A binder for this site on the DUF1292 domain-containing protein from Proteinivorax faces mixed chemistry. One target helix presents the hydrophobic Y78, F85 and M86 side chains among polar and charged ones, and a neighboring loop offers backbone for hydrogen bonding. Every structure and binding effect described here is computed, not measured.

Wait—the residues need their sequences for reference, so they follow here.

Target sequence: MTYNLKDLKEKHRKNKDTISLTLHNNKEVKCDVLSIFTVKNKEYIAVLPKKSETVLLYRYNERNYSPVLTNIEDSREYALVSHRFMKLNQ

Starting nanobody sequence: EVQLVESGGGLVQAGGSLRLSCVASGITLSNNVLAWYRQPPGNERDWVATIYKKMTIYADSVKGRFTVSRDNAKNTLYLQMNSLEPEDTATYYCWDFDNNIWGQGTLVTVSS

The two are predicted to dock like this:
Amino acid sequence: MTYNLKDLKEKHRKNKDTISLTLHNNKEVKCDVLSIFTVKNKEYIAVLPKKSETVLLYRYNERNYSPVLTNIEDSREYALVSHRFMKLNQ
Amino acid sequence: EVQLVESGGGLVQAGGSLRLSCVASGITLSNNVLAWYRQPPGNERDWVATIYKKMTIYADSVKGRFTVSRDNAKNTLYLQMNSLEPEDTATYYCWDFDNNIWGQGTLVTVSS
Repeated sequence: MTYNLKDLKEKHRKNKDTISLTLHNNKEVKCDVLSIFTVKNKEYIAVLPKKSETVLLYRYNERNYSPVLTNIEDSREYALVSHRFMKLNQ
Repeated sequence: EVQLVESGGGLVQAGGSLRLSCVASGITLSNNVLAWYRQPPGNERDWVATIYKKMTIYADSVKGRFTVSRDNAKNTLYLQMNSLEPEDTATYYCWDFDNNIWGQGTLVTVSS
């Protein structure tokens, strides 16, 4: 379990360009928001932790006008979303 | 003719390291979306990591242990595998997503 969110509803957006995540090990990670995008009618968010080249992906929803990020548990879904994200950046 | 050729597989004890290479011919990898997959014995092919330019994305099972990189001058994709576990035993494949081309695979066996 490397970068799973501590809570399935983790987040609070102060600035559209950045977001702070609380991971399952209670580590706080400040990330740049790279993209919010749709794959097969579901929304996802790609973020880049500061000082990293490794992109993290989460499901993206809004509830009461606040973003709600949840883990992508299915590895096949994660792979599809990762390939689609990379293609958007070509 | 376009080909991807993996190498560097072998037998290693748990906790050990290996570096896999994927050399492309007939295409240039530098602007393509590339991935590593692996197929454990008797199982389906599983995604390991994706890379485009400097951006990488890893499967949760390998984060922190595996690192993907590329050398554009050598037209080569690498997979550095550290802290290997018996569950990492598989045939490893590189994949060029843009051209839908797979390599032949290289076998990695991790013994306990």

Numbering runs sequentially along each chain, with no antibody scheme. Each trial mutates the parent, meaning the best design so far.

Problem: What does D98Y, in the binder's CDR3, do to the starting design?

Solution: It is predicted to impair binding severely. D98 forms a salt bridge with target K87 and a hydrogen bond with target Q90, whereas the tyrosine variant has no reliable modelled pose. A bulky ring may fit poorly at this polar spot. The parent stays.

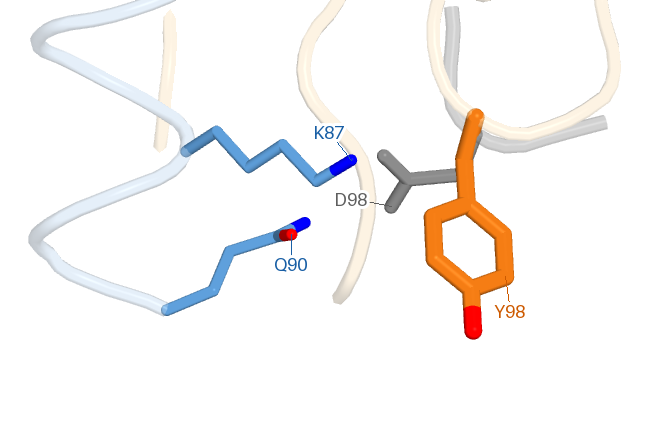
D98Y near target K87 and Q90, with the old side chain gray, the new one orange and target residues blue. In every panel, a dashed line is a polar contact in that particular model; the description keeps to bonds found in a majority of the models.

Problem: How does W95N, also in CDR3, compare with the parent?

Solution: It is a poorer predicted binder and is dropped. W95 lies against target H83, but asparagine makes no lasting contact, and binder K63 also loses touch with target Y3. The small amide probably cannot replace the broad surface that tryptophan offers the histidine ring.

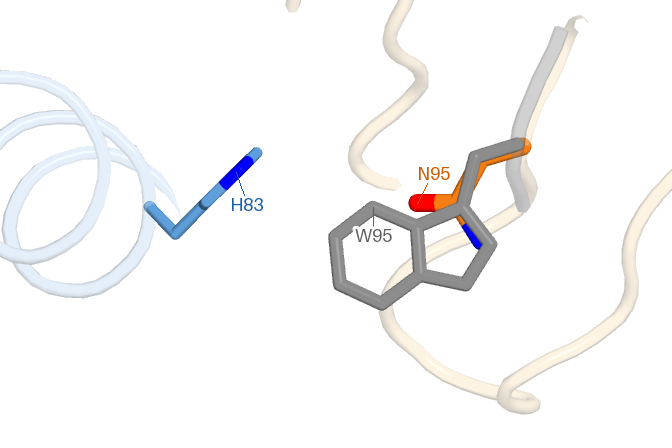
W95N beside target H83.

Problem: What happens when CDR3 takes the mutation D98S?

Solution: This is expected to hurt, so the parent stays. Serine keeps the hydrogen bond to target Q90 but gives up the salt bridge to K87, and binder K63 again leaves target Y3. The lost charge is a possible cause, though this trial cannot separate charge from length and shape.

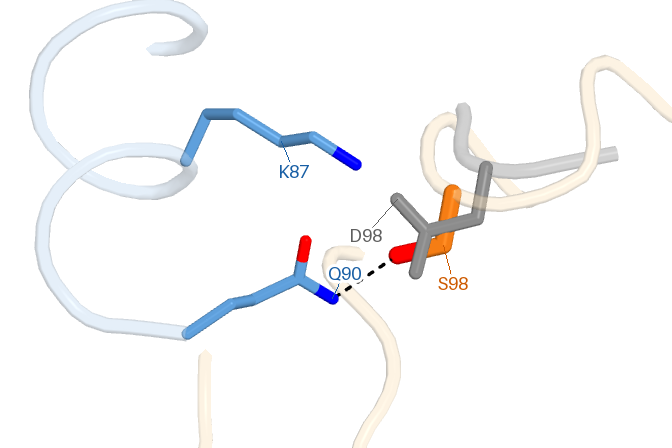
D98S with target K87 and Q90.

Problem: What is the effect of V33E in CDR1?

Solution: It is predicted to destabilize the complex and is not kept. Valine rests against target M86 and Q90. Glutamate keeps M86, loses Q90 and hydrogen-bonds to H83. Meanwhile binder Y37 and T50 lose their hydrogen bonds to H83, and the backbone of binder N31 loses its bond to Q90. The carboxylate seems to displace more than it adds.

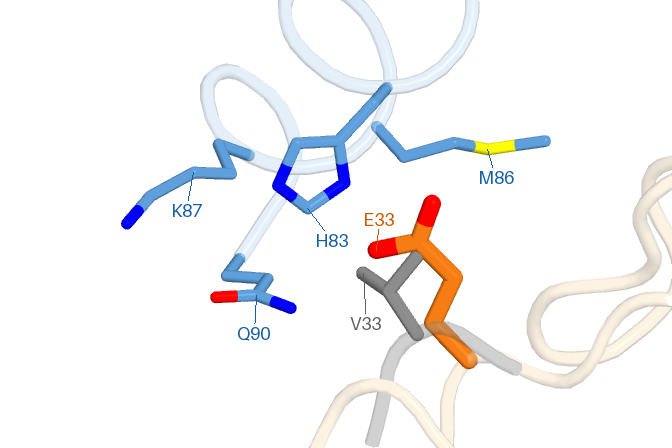
V33E among target H83, M86, K87 and Q90.

Problem: How does the binder respond to Y52H in CDR2?

Solution: The mutation is expected to hurt, and the parent stays. Tyrosine covers target M86, N89 and Q90, while the smaller histidine misses N89. Binder M55 loses N89 too, and binder K63 loses target Y3. Reduced coverage of the helix end is a plausible reason.

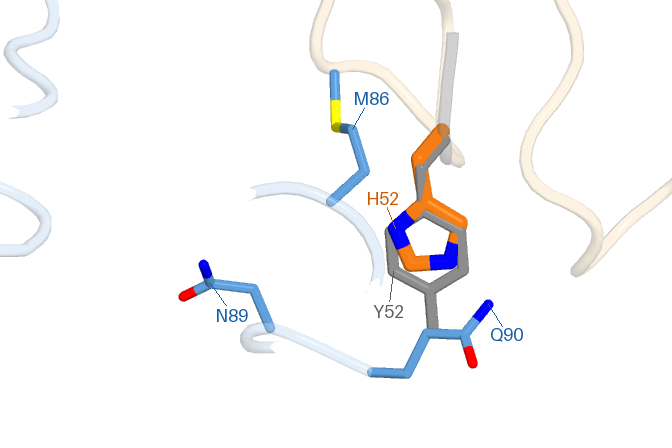
Y52H with target M86, N89 and Q90.

Problem: What follows from I57Y, further along CDR2?

Solution: The variant is a far poorer predicted binder and is discarded. Isoleucine nestles among target V55, L57, Y78, S82 and M86, a largely hydrophobic patch where loop, strand and helix meet. With tyrosine, no dependable pose emerges, suggesting that the space cannot take a long, rigid ring.

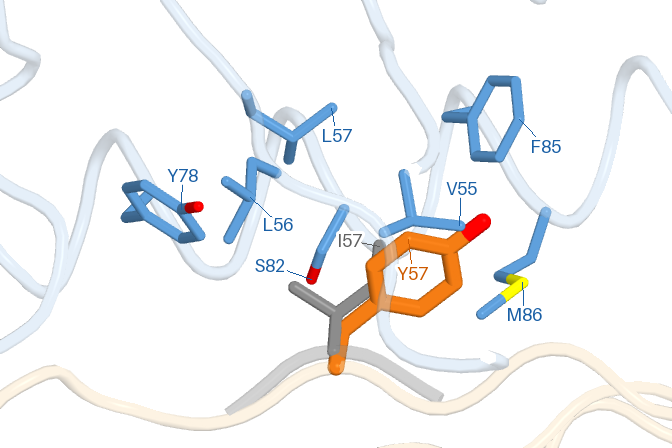
I57Y laid onto the parent's pose, among target V55, L56, L57, Y78, S82, F85 and M86.

Problem: How does D98N in CDR3 fare?

Solution: It is predicted to improve binding and becomes the parent. Asparagine keeps the hydrogen bond to target Q90, although the K87 salt bridge disappears, as does the packing of binder T50 on target M86. The salt bridge is therefore dispensable, and lost charge alone cannot account for the serine result. Asparagine preserves aspartate's size and shape, which may matter, but the contacts do not explain the gain.

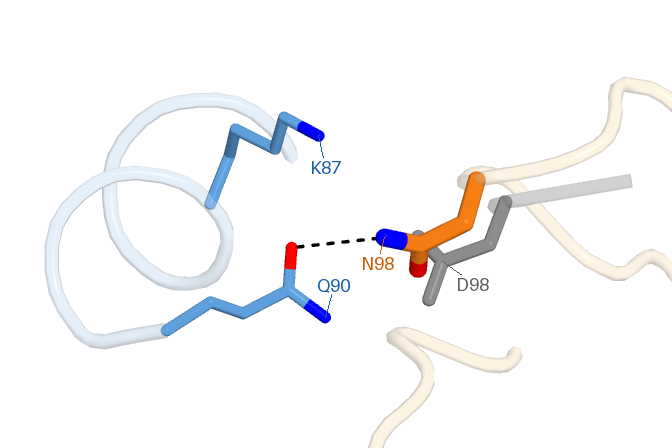
D98N with target K87 and Q90.

Problem: What do N32D and V33I do together in CDR1?

Solution: The pair is predicted to stabilize the complex, and both mutations carry forward. Binder position 32 only grazes target Q90 before and after. I33 retains valine's contacts with target M86 and Q90 and also reaches K87, while binder T50 regains M86. The extra carbon may fill space against the helix, but neither mutation is tested alone, so neither can take the credit.

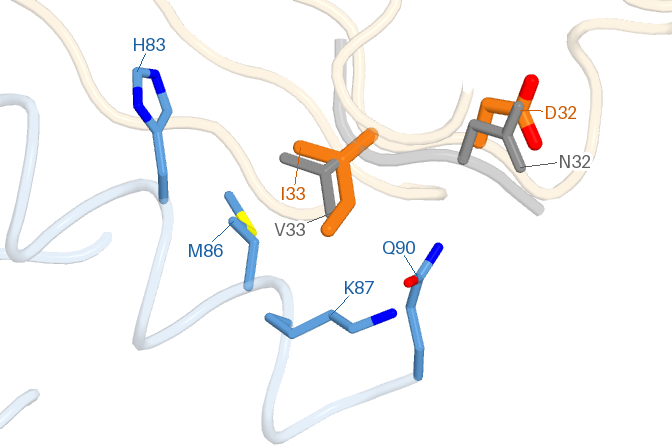
N32D and V33I near target H83, M86, K87 and Q90.

Problem: What does F97L in CDR3 do to this parent?

Solution: It gives a better predicted binder, which becomes the new parent. Leucine lies against target H83 and K87, just as phenylalanine does, so the contacts leave the gain unexplained. A smaller, more flexible hydrophobic group may settle more easily beside the histidine ring and lysine's carbon chain.

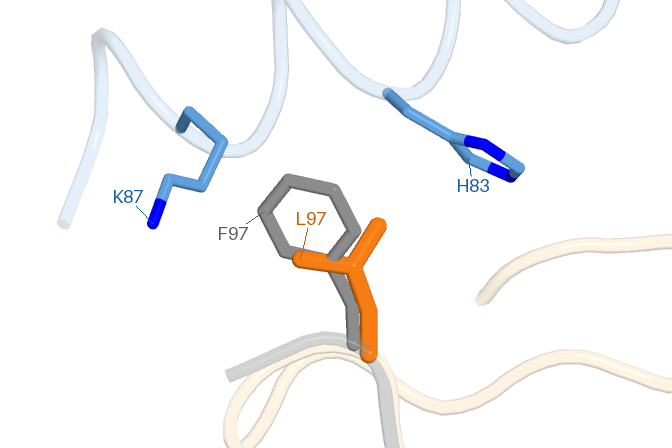
F97L with target H83 and K87.

Problem: What is the outcome of Y52V in CDR2?

Solution: It is predicted to destabilize the complex greatly and is dropped. Valine still touches target M86 but loses tyrosine's contacts with N89 and Q90. Hydrophobicity alone appears insufficient, since a short branched side chain cannot span this surface.

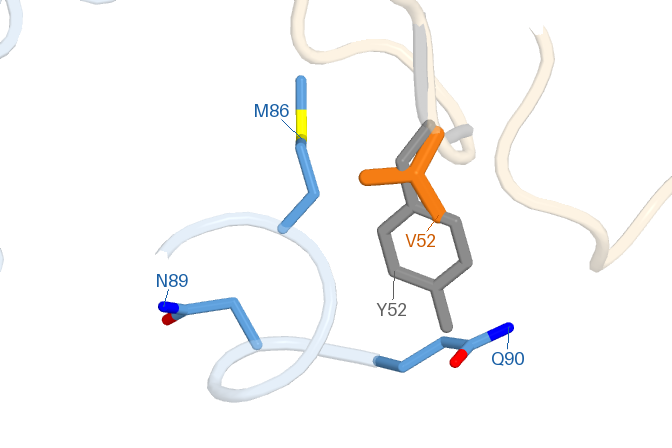
Y52V with target M86, N89 and Q90.

Problem: How does T56H, in the same loop, affect the design?

Solution: Predicted binding is about the same, so the parent stays. Like threonine, histidine pairs its backbone with those of target E53 and V55, and it retains the further hydrogen bond to the E53 backbone. It loses the hydrogen bond to target T54 and leans on E53, which binder K54 no longer touches. The preserved backbone pairing probably matters more than these exchanges.

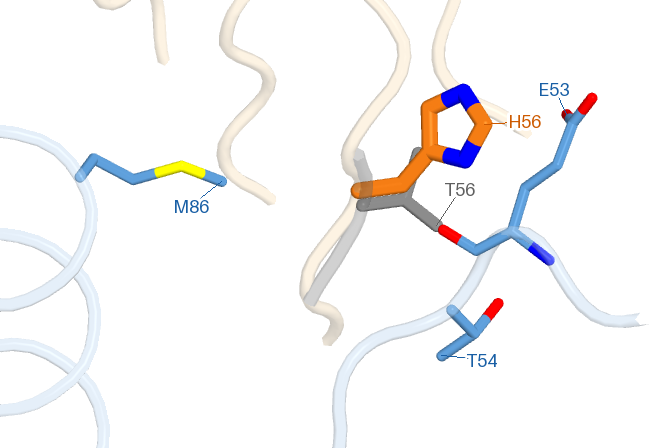
T56H near target E53, T54 and M86.

Problem: What happens when CDR2 receives both Y52T and T56L?

Solution: Together they are expected to hurt badly, and neither is kept. In the parent, Y52 covers target M86, N89 and Q90, and T56 hydrogen-bonds to the E53–V55 loop. The double mutant cannot be placed with confidence. Threonine resembles valine in size, making position 52 a suspect, but this trial cannot divide the blame.

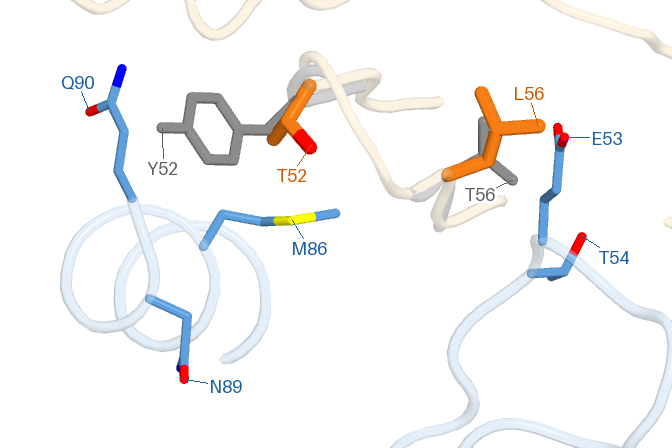
Y52T and T56L with target E53, T54, M86, N89 and Q90.

Problem: What does Y52H do now that the parent has changed in CDR1 and CDR3?

Solution: It is again predicted to impair binding and is set aside. Histidine keeps target M86 and Q90 and misses N89. This time no other contact is lost, which strengthens the inference that reach toward N89 matters.

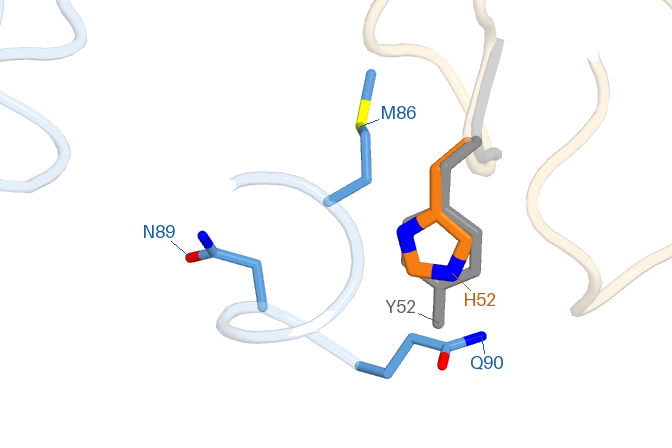
Y52H in the updated parent, with target M86, N89 and Q90.

Problem: What is the effect of T56A in CDR2?

Solution: It makes no appreciable difference to predicted binding, and threonine stays. Alanine loses the hydrogen bond to target T54 and the additional one to the E53 backbone, but backbone-to-backbone pairing with E53 and V55 survives. As with histidine, the position seems to contribute mainly through its main chain.

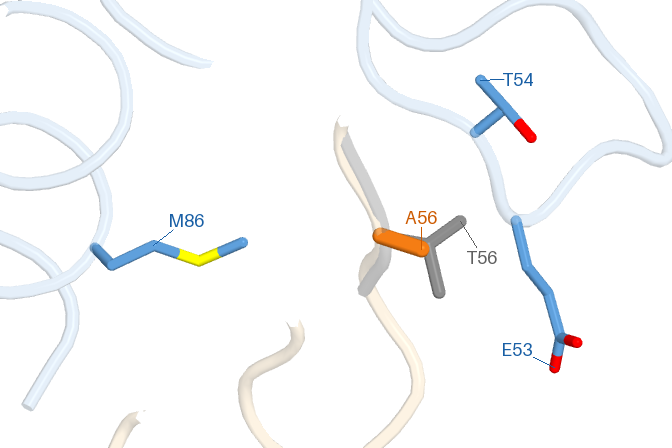
T56A near target E53, T54 and M86.

Problem: How does Y58F in CDR2 compare with the parent?

Solution: The two are comparable predicted binders, so the parent stays. Either ring rests on target T54, although in the variant binder K54 loses contact with target E53. The tyrosine hydroxyl appears to add little.

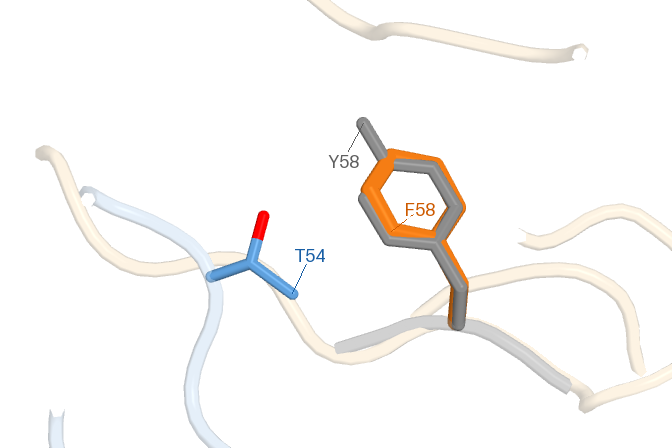
Y58F beside target T54.

Problem: What does Y52W do in CDR2?

Solution: It is expected neither to help nor to hurt, and is not adopted. Tryptophan covers target M86, N89 and Q90 as tyrosine does, while binder M55 loses M86 and N89. A large aromatic ring seems to suffice here, and any benefit of extra area may be offset by displacing its neighbor.

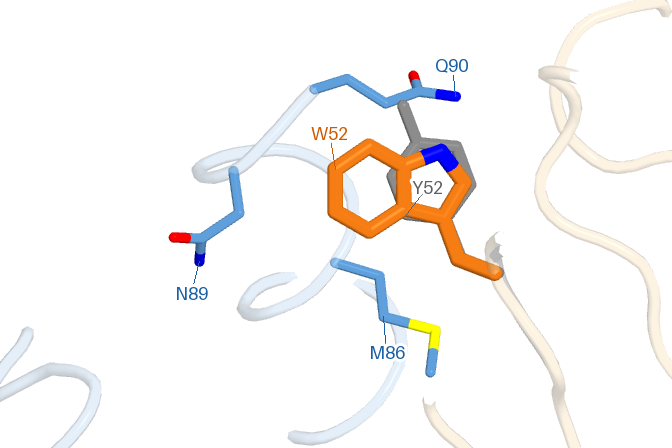
Y52W with target M86, N89 and Q90.

The best design overall carries N32D, V33I, F97L and D98N. It is a far better predicted binder than the start, and its interface is modelled with confidence.

Final nanobody sequence: EVQLVESGGGLVQAGGSLRLSCVASGITLSNDILAWYRQPPGNERDWVATIYKKMTIYADSVKGRFTVSRDNAKNTLYLQMNSLEPEDTATYYCWDLNNNIWGQGTLVTVSS

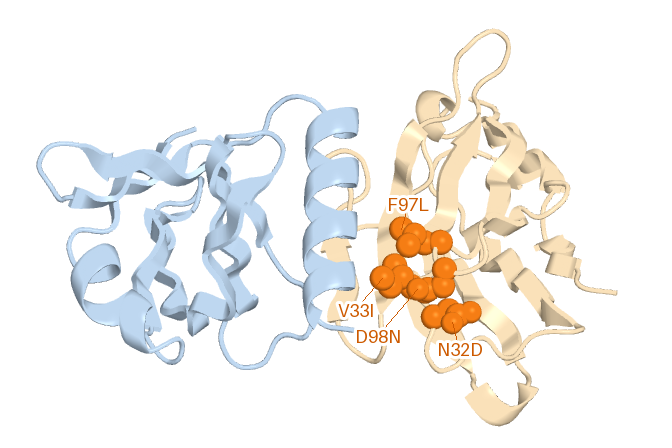
The final complex, with the target pale blue, the binder pale orange and side chains that differ from the start as orange spheres.

The predictions favor a binder that covers the target helix from Y78 to Q90 with well-sized, mostly hydrophobic side chains while pairing its backbone with the E53–V55 loop. In the binder's CDR2, they favor isoleucine over tyrosine at position 57 and a large aromatic, tyrosine or tryptophan, at 52 to span target M86, N89 and Q90. Histidine and especially valine fall short at 52. Binder position 56 accepts threonine, histidine or alanine, and 58 accepts tyrosine or phenylalanine. Binder W47, T50 and M55 also line the interface but remain untested.

Around target H83 and K87, the predictions favor tryptophan over asparagine at binder position 95 and leucine over phenylalanine at 97. At 33 they favor a branched hydrophobic residue, with isoleucine supported only alongside D32, and they disfavor glutamate. At 98 they favor a neutral amide that hydrogen-bonds to target Q90, with no need for a salt bridge, while serine and above all tyrosine are choices to avoid.